# Fitting a nanobody to an acidic strand edge

An exposed β-strand bordered by both glutamates and hydrophobic side chains poses a mixed chemical problem: a binder has to satisfy backbone groups and cover nonpolar surface without stranding charges away from water. Here that site belonged to an HTH bat-type domain-containing protein from Mycobacteriales, and the binder was a nanobody. Nothing was measured experimentally; all structures and binding effects were computed.

Target sequence: MGRFVFQEIGPWVVEMQWHEGNFQGGPATVFIRPIEEESPPAGGISSTVLREIDFRGASAKLHEDVGKNPVGFMEQMKQRWRDRTEPMKKLRAELANGITAEYLALLSKEYVYRVSDGQSKPVEKIAEELGKSTQTVRGHLWQARKRNLLTGSIGRKGGELTIEALTVLQRMEPPDPRRVDR

Starting nanobody: EVQLLESGGGEVQPGGSLRLSCAASGFTFSDYSMSWYRQAPGKQREWVSTISSSGTTYYAESVKGRFTISRDNAKNTLYLQMSSLRAEDTAVYYCAKSSGPSVGNSPEFKVYWGQGTLVTVKP

Folding the sequences together gives this model.
Amino acid sequence: MGRFVFQEIGPWVVEMQWHEGNFQGGPATVFIRPIEEESPPAGGISSTVLREIDFRGASAKLHEDVGKNPVGFMEQMKQRWRDRTEPMKKLRAELANGITAEYLALLSKEYVYRVSDGQSKPVEKIAEELGKSTQTVRGHLWQARKRNLLTGSIGRKGGELTIEALTVLQRMEPPDPRRVDR
Amino acid sequence: EVQLLESGGGEVQPGGSLRLSCAASGFTFSDYSMSWYRQAPGKQREWVSTISSSGTTYYAESVKGRFTISRDNAKNTLYLQMSSLRAEDTAVYYCAKSSGPSVGNSPEFKVYWGQGTLVTVKP
């Protein structure tokens, strides 16, 4: 669920949007339109209008709104933390079954996620959470690559999940939660 | 309910002056930008001037230097001081309020209008 901040600059409305789960920094999109669509200002949008956009004020307004509804914001944060904890529970459970395609696919997914999220030392942190050495987890990631579950990396990047890895992960997914199956 | 009531229109000679007023109610006046629009017979409504909640003013090029927008937040009143009036300024003048700045999950922006006040500049 995205969030919008609107600013008015003379006859213009500036619509700024943040995407769900990424409310830090500037807006993802900016859209400028006449306040009254049937009466557009003569001459159209100018560079002066662009310079008057207050990005810092918009971010402050967004964060103020989140503060006024802290229950919704805290629930969102708890959901993200729960999602992080849940993958590691699955990963530990699969590791107990050995170095299987399922374990390697889950490990690769977690690694790719942490790299794309910009976390430092993602392999070391995964190893700590698994109760294994960093070298052991590096070995598992090497096996994932050899088994065509994870592509190579460029520098710090972890590569990408292969179609084979996605197939393994899809087989492991529970039924669609929107389906009532009690 | 948002209510906007314009007054001060009338007949004037070229080069003359008029002051328009807009009495506002049904919302916290000081929180919103307020605008003047005008519509000449047979023409589309056009933007004239805006004043922000902080008092920053904006003008259409056709009125710059001749019209002055102002507000009195204690009286919930918007003003347009018009001077050096010309025949092409003849129009019905409308007070307008936007929905204002907002934060949320769905974009919606609406303009509220007064009934208008007629300004006639005789040739």

Numbering runs sequentially along each chain rather than by an antibody scheme. Each mutant was made from, and compared with, the best design so far, called the template.

## CDR2 and the CDR3 strand pairing

The first mutant combined Y58L and S102D. In CDR2, Y58 had rested on target I9 and G10 and hydrogen-bonded to target E52, while S102 in CDR3 paired its backbone with that of target F6. The mutant was predicted to bind worse, and no reliable pose emerged. Losing the ring or adding charge near an acidic surface could each have been responsible.

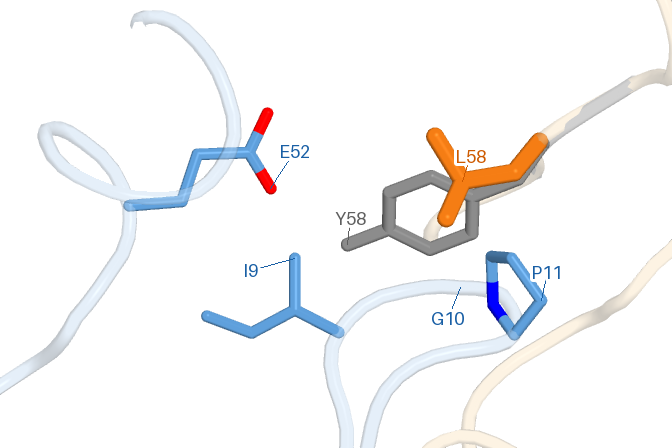
Y58L laid onto the template pose near target I9, G10, P11 and E52, with the old side chain gray, the new one orange and target residues blue. Throughout, dashed lines are the polar contacts of just the one model drawn; a bond that most other predictions lack is treated as absent in the text.

Next, T50A shortened a CDR2 residue that touched target G10, and Y58R replaced the tyrosine beside target E52. The pair was computed to be unfavorable. Its geometry remained uncertain, so there was no evidence that arginine formed a salt bridge in place of the tyrosine's contacts.

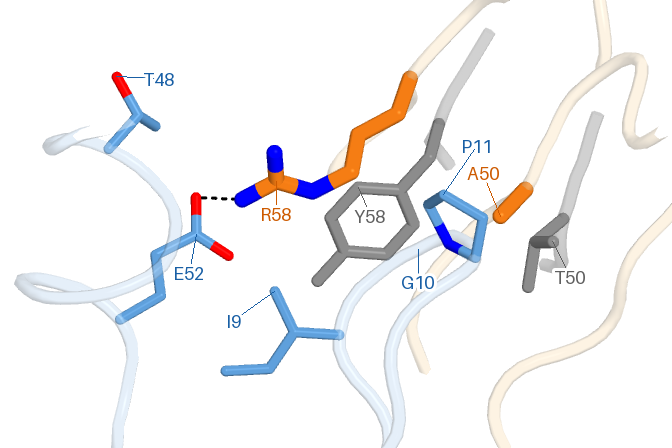
Y58R and T50A beside target I9, G10, P11 and E52.

Y58Q came with S102A and G104E, altering the same tyrosine and the residues whose backbones paired with target F6 and F4. These substitutions were predicted to destabilize the complex. The new contacts could not be assigned, though glutamate may have suited the backbone shape at 104 less well than glycine.

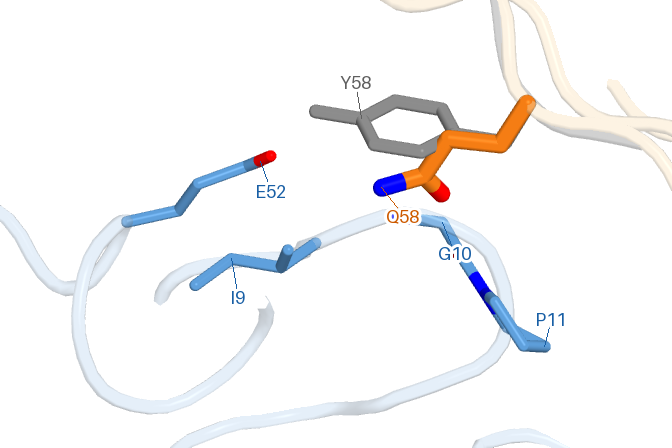
Y58Q laid onto the template pose near target I9, G10 and E52.

Y58F removed the hydroxyl that bonded to target E52, while P107V replaced a proline lying against target F4 and F6. Predicted binding was essentially unchanged, and the template was kept. F58 still covered target I9 and G10; V107 touched target F6 and made a backbone hydrogen bond to target R33. The ring at 58 appeared to matter more than its hydroxyl.

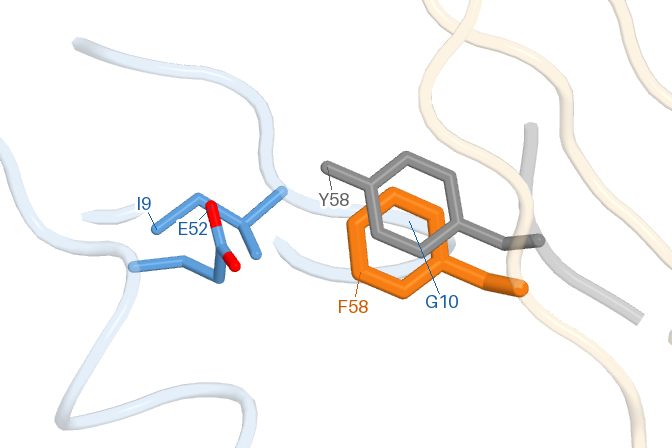
Y58F beside target I9, G10 and E52.

S33K replaced a CDR1 serine hydrogen-bonded to target E8, and T50V and Y58Q changed both residues over target G10. Together they were predicted to diminish binding, and the nanobody could not be placed with confidence. As in the earlier losses, position 58 was no longer aromatic, although that change was not isolated.

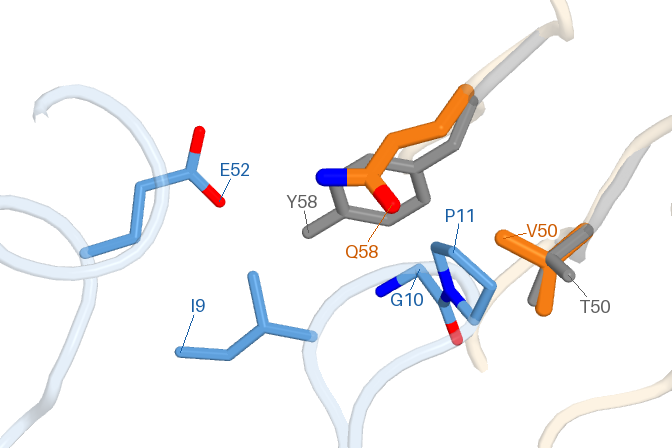
Y58Q and T50V laid onto the template pose near target I9, G10, P11 and E52.

## CDR3 over the sheet face and its margins

G100I added a side chain where glycine had offered a backbone hydrogen bond to target E8. Its partner, F109W, enlarged a ring lying on target F6, E8, V13 and I35. This mutant was predicted to bind better and became the template. In a shifted pose, I100 touched all four of those residues, while W109 contacted target F6, V13, R33 and I35 and hydrogen-bonded to the backbone of the last. Binder P101 also reached target F6 and the P107 backbone bonded to target R33, though V103 left target V5. Fuller coverage of the hydrophobic face probably helped, but neither substitution could be credited alone.

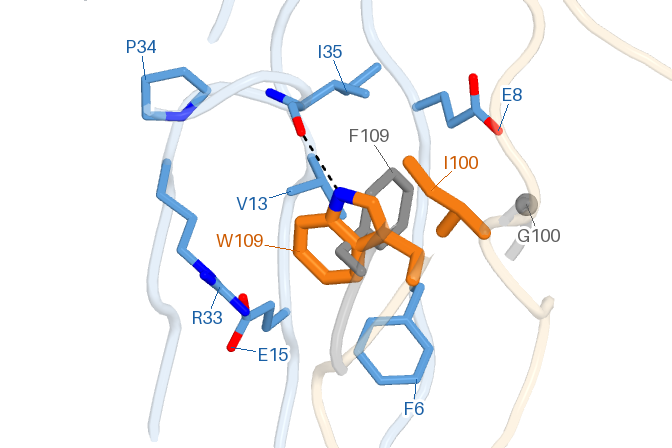
G100I and F109W against target F6, E8, V13, R33 and I35.

T50V removed a hydroxyl beside target G10, and V103T added one where valine had leaned on target K61 and D65. The computed effect was neutral, so neither was retained. Both residues kept their neighbors and T103 hydrogen-bonded to target D65, while Y58 lost its packing against target E52. An exposed hydrogen bond may have gained little over bonding to water.

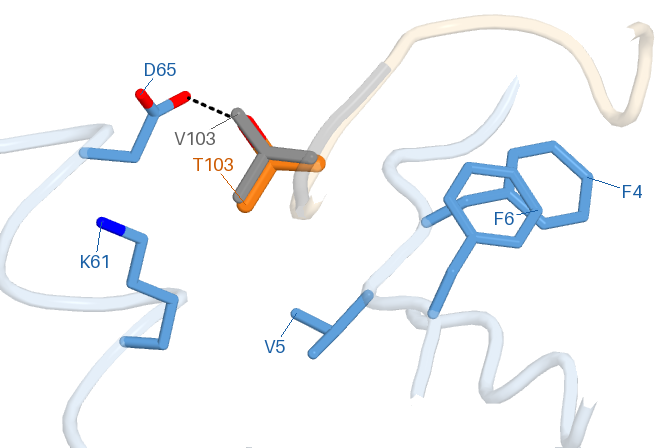
V103T near target V5, K61 and D65.

S33K again replaced the serine bonded to target E8, now alongside S98R and N105H. S98 had only grazed target E8 and I35, and N105 the target's first four residues. The mutant was predicted to bind far worse. No dependable pose showed why, but two long cations may have crowded the space around target E8 despite their complementary charge.

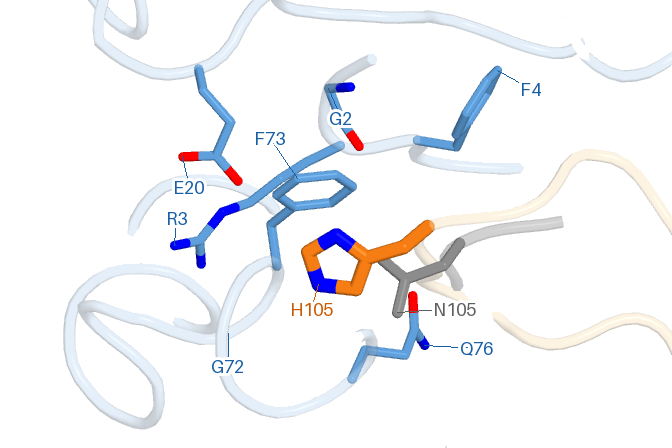
N105H near target G2, R3, F4 and F73.

Y58F returned at the contact with target I9, G10 and E52, joined by S102T opposite target F6. Predicted stability stayed about level, and the template stood. F58 lost target E52 but held the other two, while T102 preserved the backbone pairing and touched target K61. Again the tyrosine hydroxyl seemed dispensable.

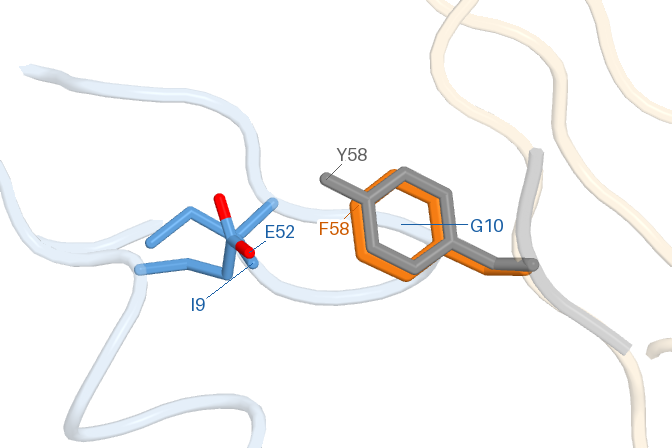
Y58F with target I9, G10 and E52.

Y58T shrank that same aromatic residue, and G104W put an indole on the glycine paired with target F4. The combination was computed to be strongly unfavorable and gave no trustworthy pose. It plausibly disturbed two separate anchors, the CDR2 packing and the CDR3 strand pairing.

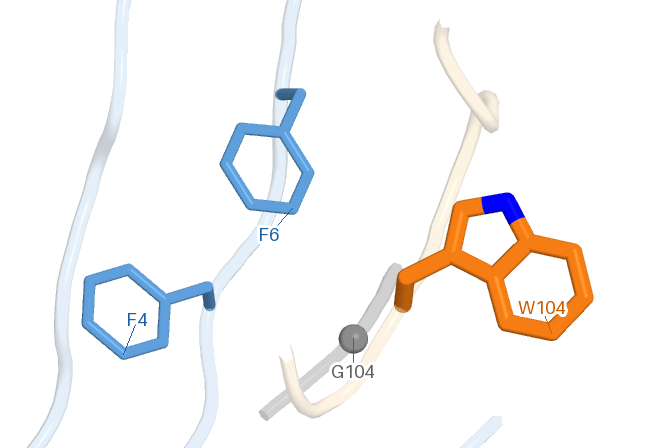
G104W laid onto the template pose beside target F4 and F6.

I100F and W109Y changed the two residues that shared target F6, V13 and I35. They were predicted to diminish binding. F100 kept the isoleucine's partners, whereas Y109 left target F6 and V13, held target R33 and I35, and reached target R178. A ring at 100 may have crowded its neighbor off the hydrophobic patch.

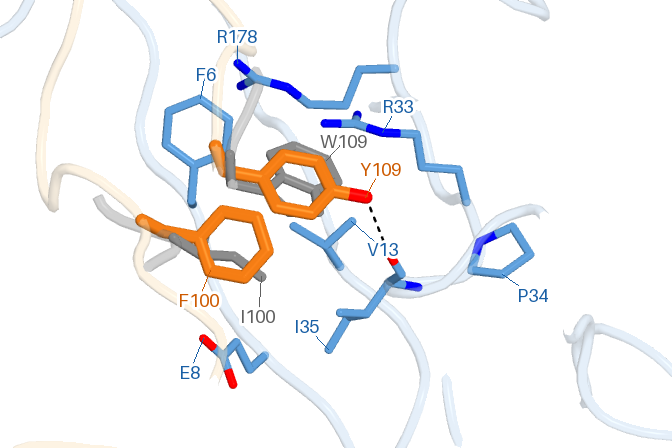
I100F and W109Y near target F6, V13, R33, I35 and R178, with the template laid onto the new pose.

S98I enlarged the serine at the fringe of target E8 and I35. With it, P107E replaced the proline that touched target F4 and bonded through its backbone to target R33. This pair was predicted to destabilize the complex. I98 rested on target I35, but E107 found no lasting partner, so the added packing apparently failed to offset what was lost.

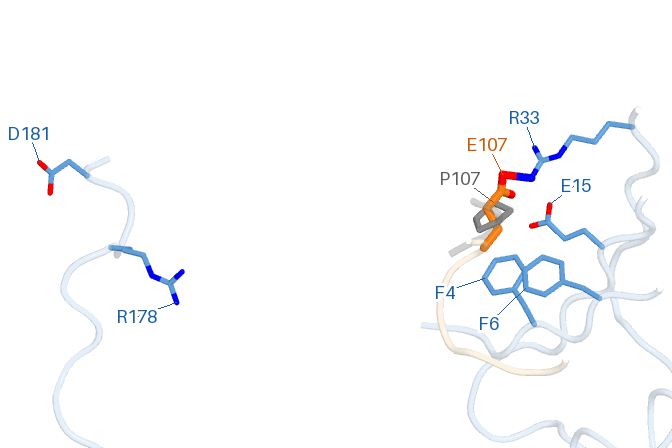
P107E near target F4, F6, E15 and R33.

P101F and S102W placed large rings where proline had packed against target F6 and serine had paired with its backbone. Predicted binding was worse. The pose shifted: F101 made no consistent contact, and W102 lay on target F73, M74 and M77 without the backbone pairing. I100 also lost target E8, V13 and I35, although W109 gained target E8. New peripheral packing seemed a poor exchange for the central contacts.

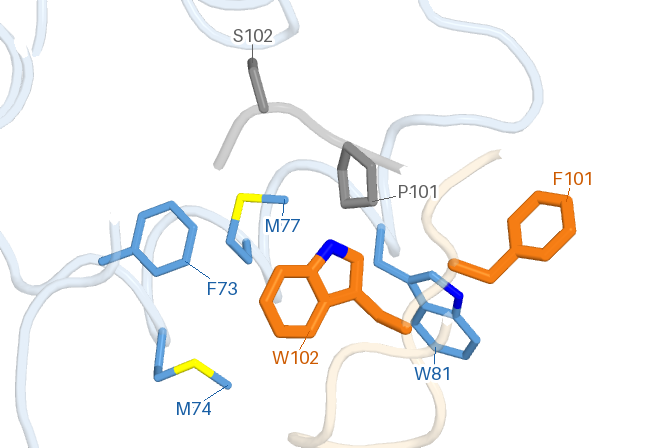
S102W and P101F with target F73, M74, M77 and W81, the template laid onto the new pose.

## The CDR3 turn and its flanks

S106P and P107G moved a proline back by one position. S106 had only brushed target F4 and F6, while P107 had contacted target F4 and R33. The change was computed to be favorable and was carried forward. P106 now covered both target phenylalanines, G107 had no stable contact, and S102 reached target K61. Meanwhile S33 lost its bond to target E8, and W109 lost target R33 and its bond to target I35. Proline may have both stiffened the turn and filled the aromatic surface, with glycine accommodating the bend.

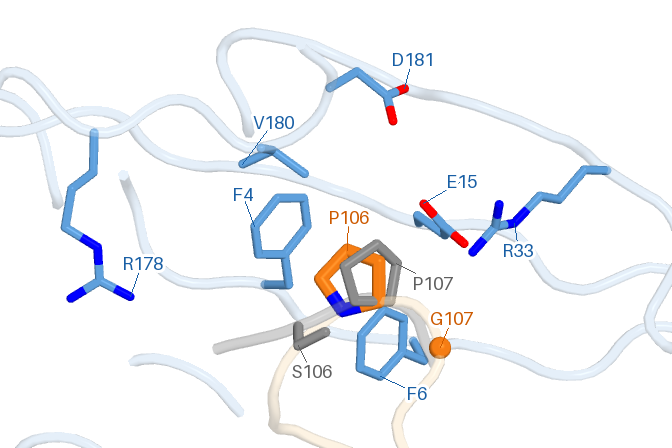
S106P and P107G near target F4, F6, E15 and R33.

N105P, E108R and W109F followed. In the template, N105 skimmed target F6, E108 had no regular partner, and W109 lay on target F6, V13 and E15. The trio was predicted to boost binding and became the new template. P105 met target F73, R108 formed a salt bridge with target E37, F109 kept target F6, and the G107 backbone bonded to target R33. Charge reversal near an acidic loop and a more rigid turn were both plausible contributors, though their effects were not separated.

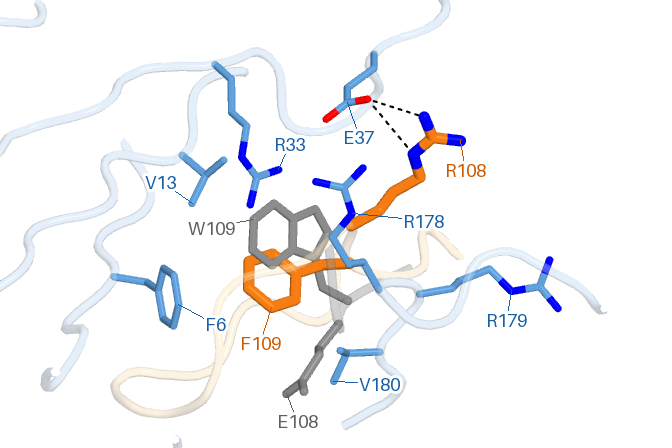
W109F and E108R near target F6, V13, R33 and E37.

S98N, I100Y and V103Y enlarged three residues: the serine by then bonded to target E8, the isoleucine on target E8, V13 and I35, and the valine on target K61 and D65. The mutant was predicted to bind worse. Yet N98 touched target E8 and I35, Y100 hydrogen-bonded to target E8 and R33, and Y103 added target V5 and E64. Position 98 lost its hydrogen bond and framework W47 lost target P41, but the contacts did not clearly explain the result.

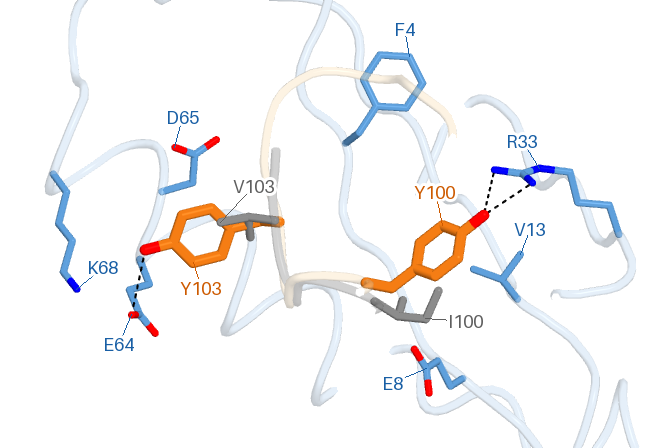
V103Y and I100Y near target E8, V13, R33, E64 and D65.

V103S, P105I and K110R changed residues resting, respectively, on target K61 and D65, on target F73, and on target D181. Computed binding hardly moved, leaving the template in place. S103 hydrogen-bonded to target D65, S102 did so to target K61, and I105 stayed on target F73. However, R110 had no persistent contact and the R108 salt bridge disappeared, so gains and losses may have cancelled.

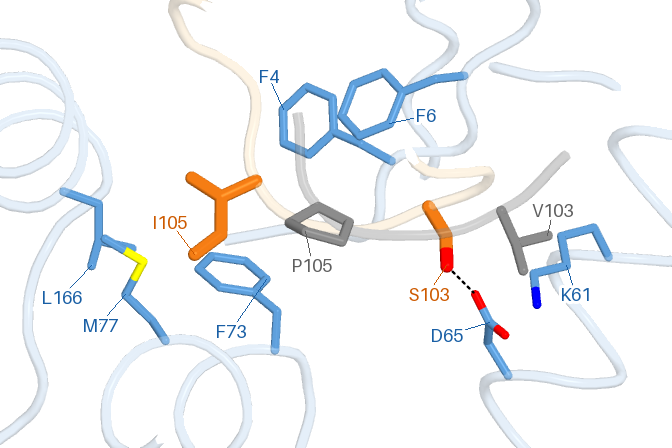
V103S and P105I near target K61, D65 and F73.

S102N and V103P altered the serine paired with target F6 and the adjacent valine on target K61 and D65. They were predicted to destabilize the complex severely, and no credible pose was found. Proline lacks an amide hydrogen and restricts the backbone, so it may have disrupted the strand pairing, though asparagine could have contributed.

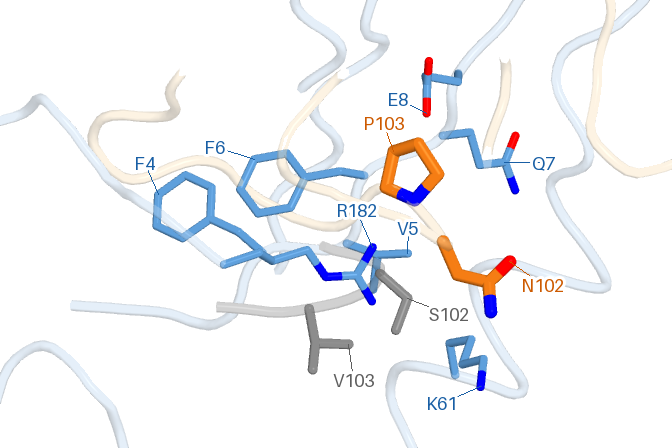
V103P and S102N laid onto the template pose near target F4, V5, F6 and K61.

## The whole interface

The best design carried G100I, N105P, S106P, P107G and E108R, with position 109 restored to phenylalanine. It was predicted to bind far better than the starting nanobody, with moderate confidence in the modelled interface.

Final nanobody: EVQLLESGGGEVQPGGSLRLSCAASGFTFSDYSMSWYRQAPGKQREWVSTISSSGTTYYAESVKGRFTISRDNAKNTLYLQMSSLRAEDTAVYYCAKSSIPSVGPPGRFKVYWGQGTLVTVKP

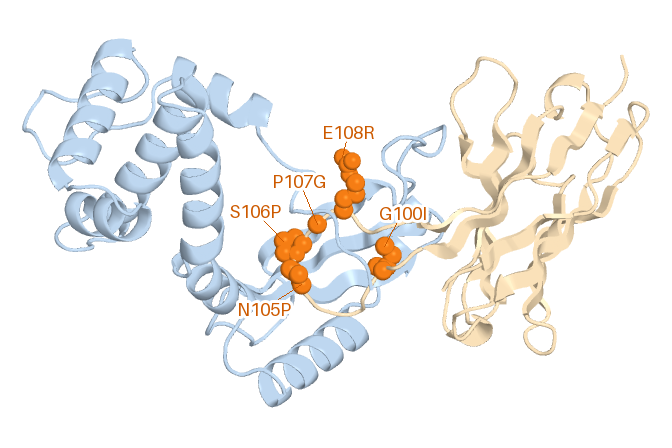
The final complex, with the target pale blue, the binder pale orange and side chains that differ from the start as orange spheres.

The predictions favored a CDR3 that paired with target F6 and F4 through a small residue at 102, serine or threonine, and glycine at 104. Around this strand they favored isoleucine at 100 over target V13 and I35, a Pro-Pro-Gly turn at 105–107 against target F73 and F4, phenylalanine or tryptophan at 109, and arginine at 108 near target E37. In CDR2, tyrosine or phenylalanine at 58 covered target I9 and G10, while framework Y37, R45, W47 and W113 held the neighboring target loops and were never varied. Position 103 tolerated valine, threonine or serine.

Disfavored mutants carried nonaromatic residues at 58, larger side chains at 33, 98 or 104, aromatic rings at 100–103, or proline at 103. Because substitutions always came in groups, these preferences remained inferences. Overall, the predictions favored compact nonpolar packing around an intact strand pairing over extra bulk or additional hydrogen bonds.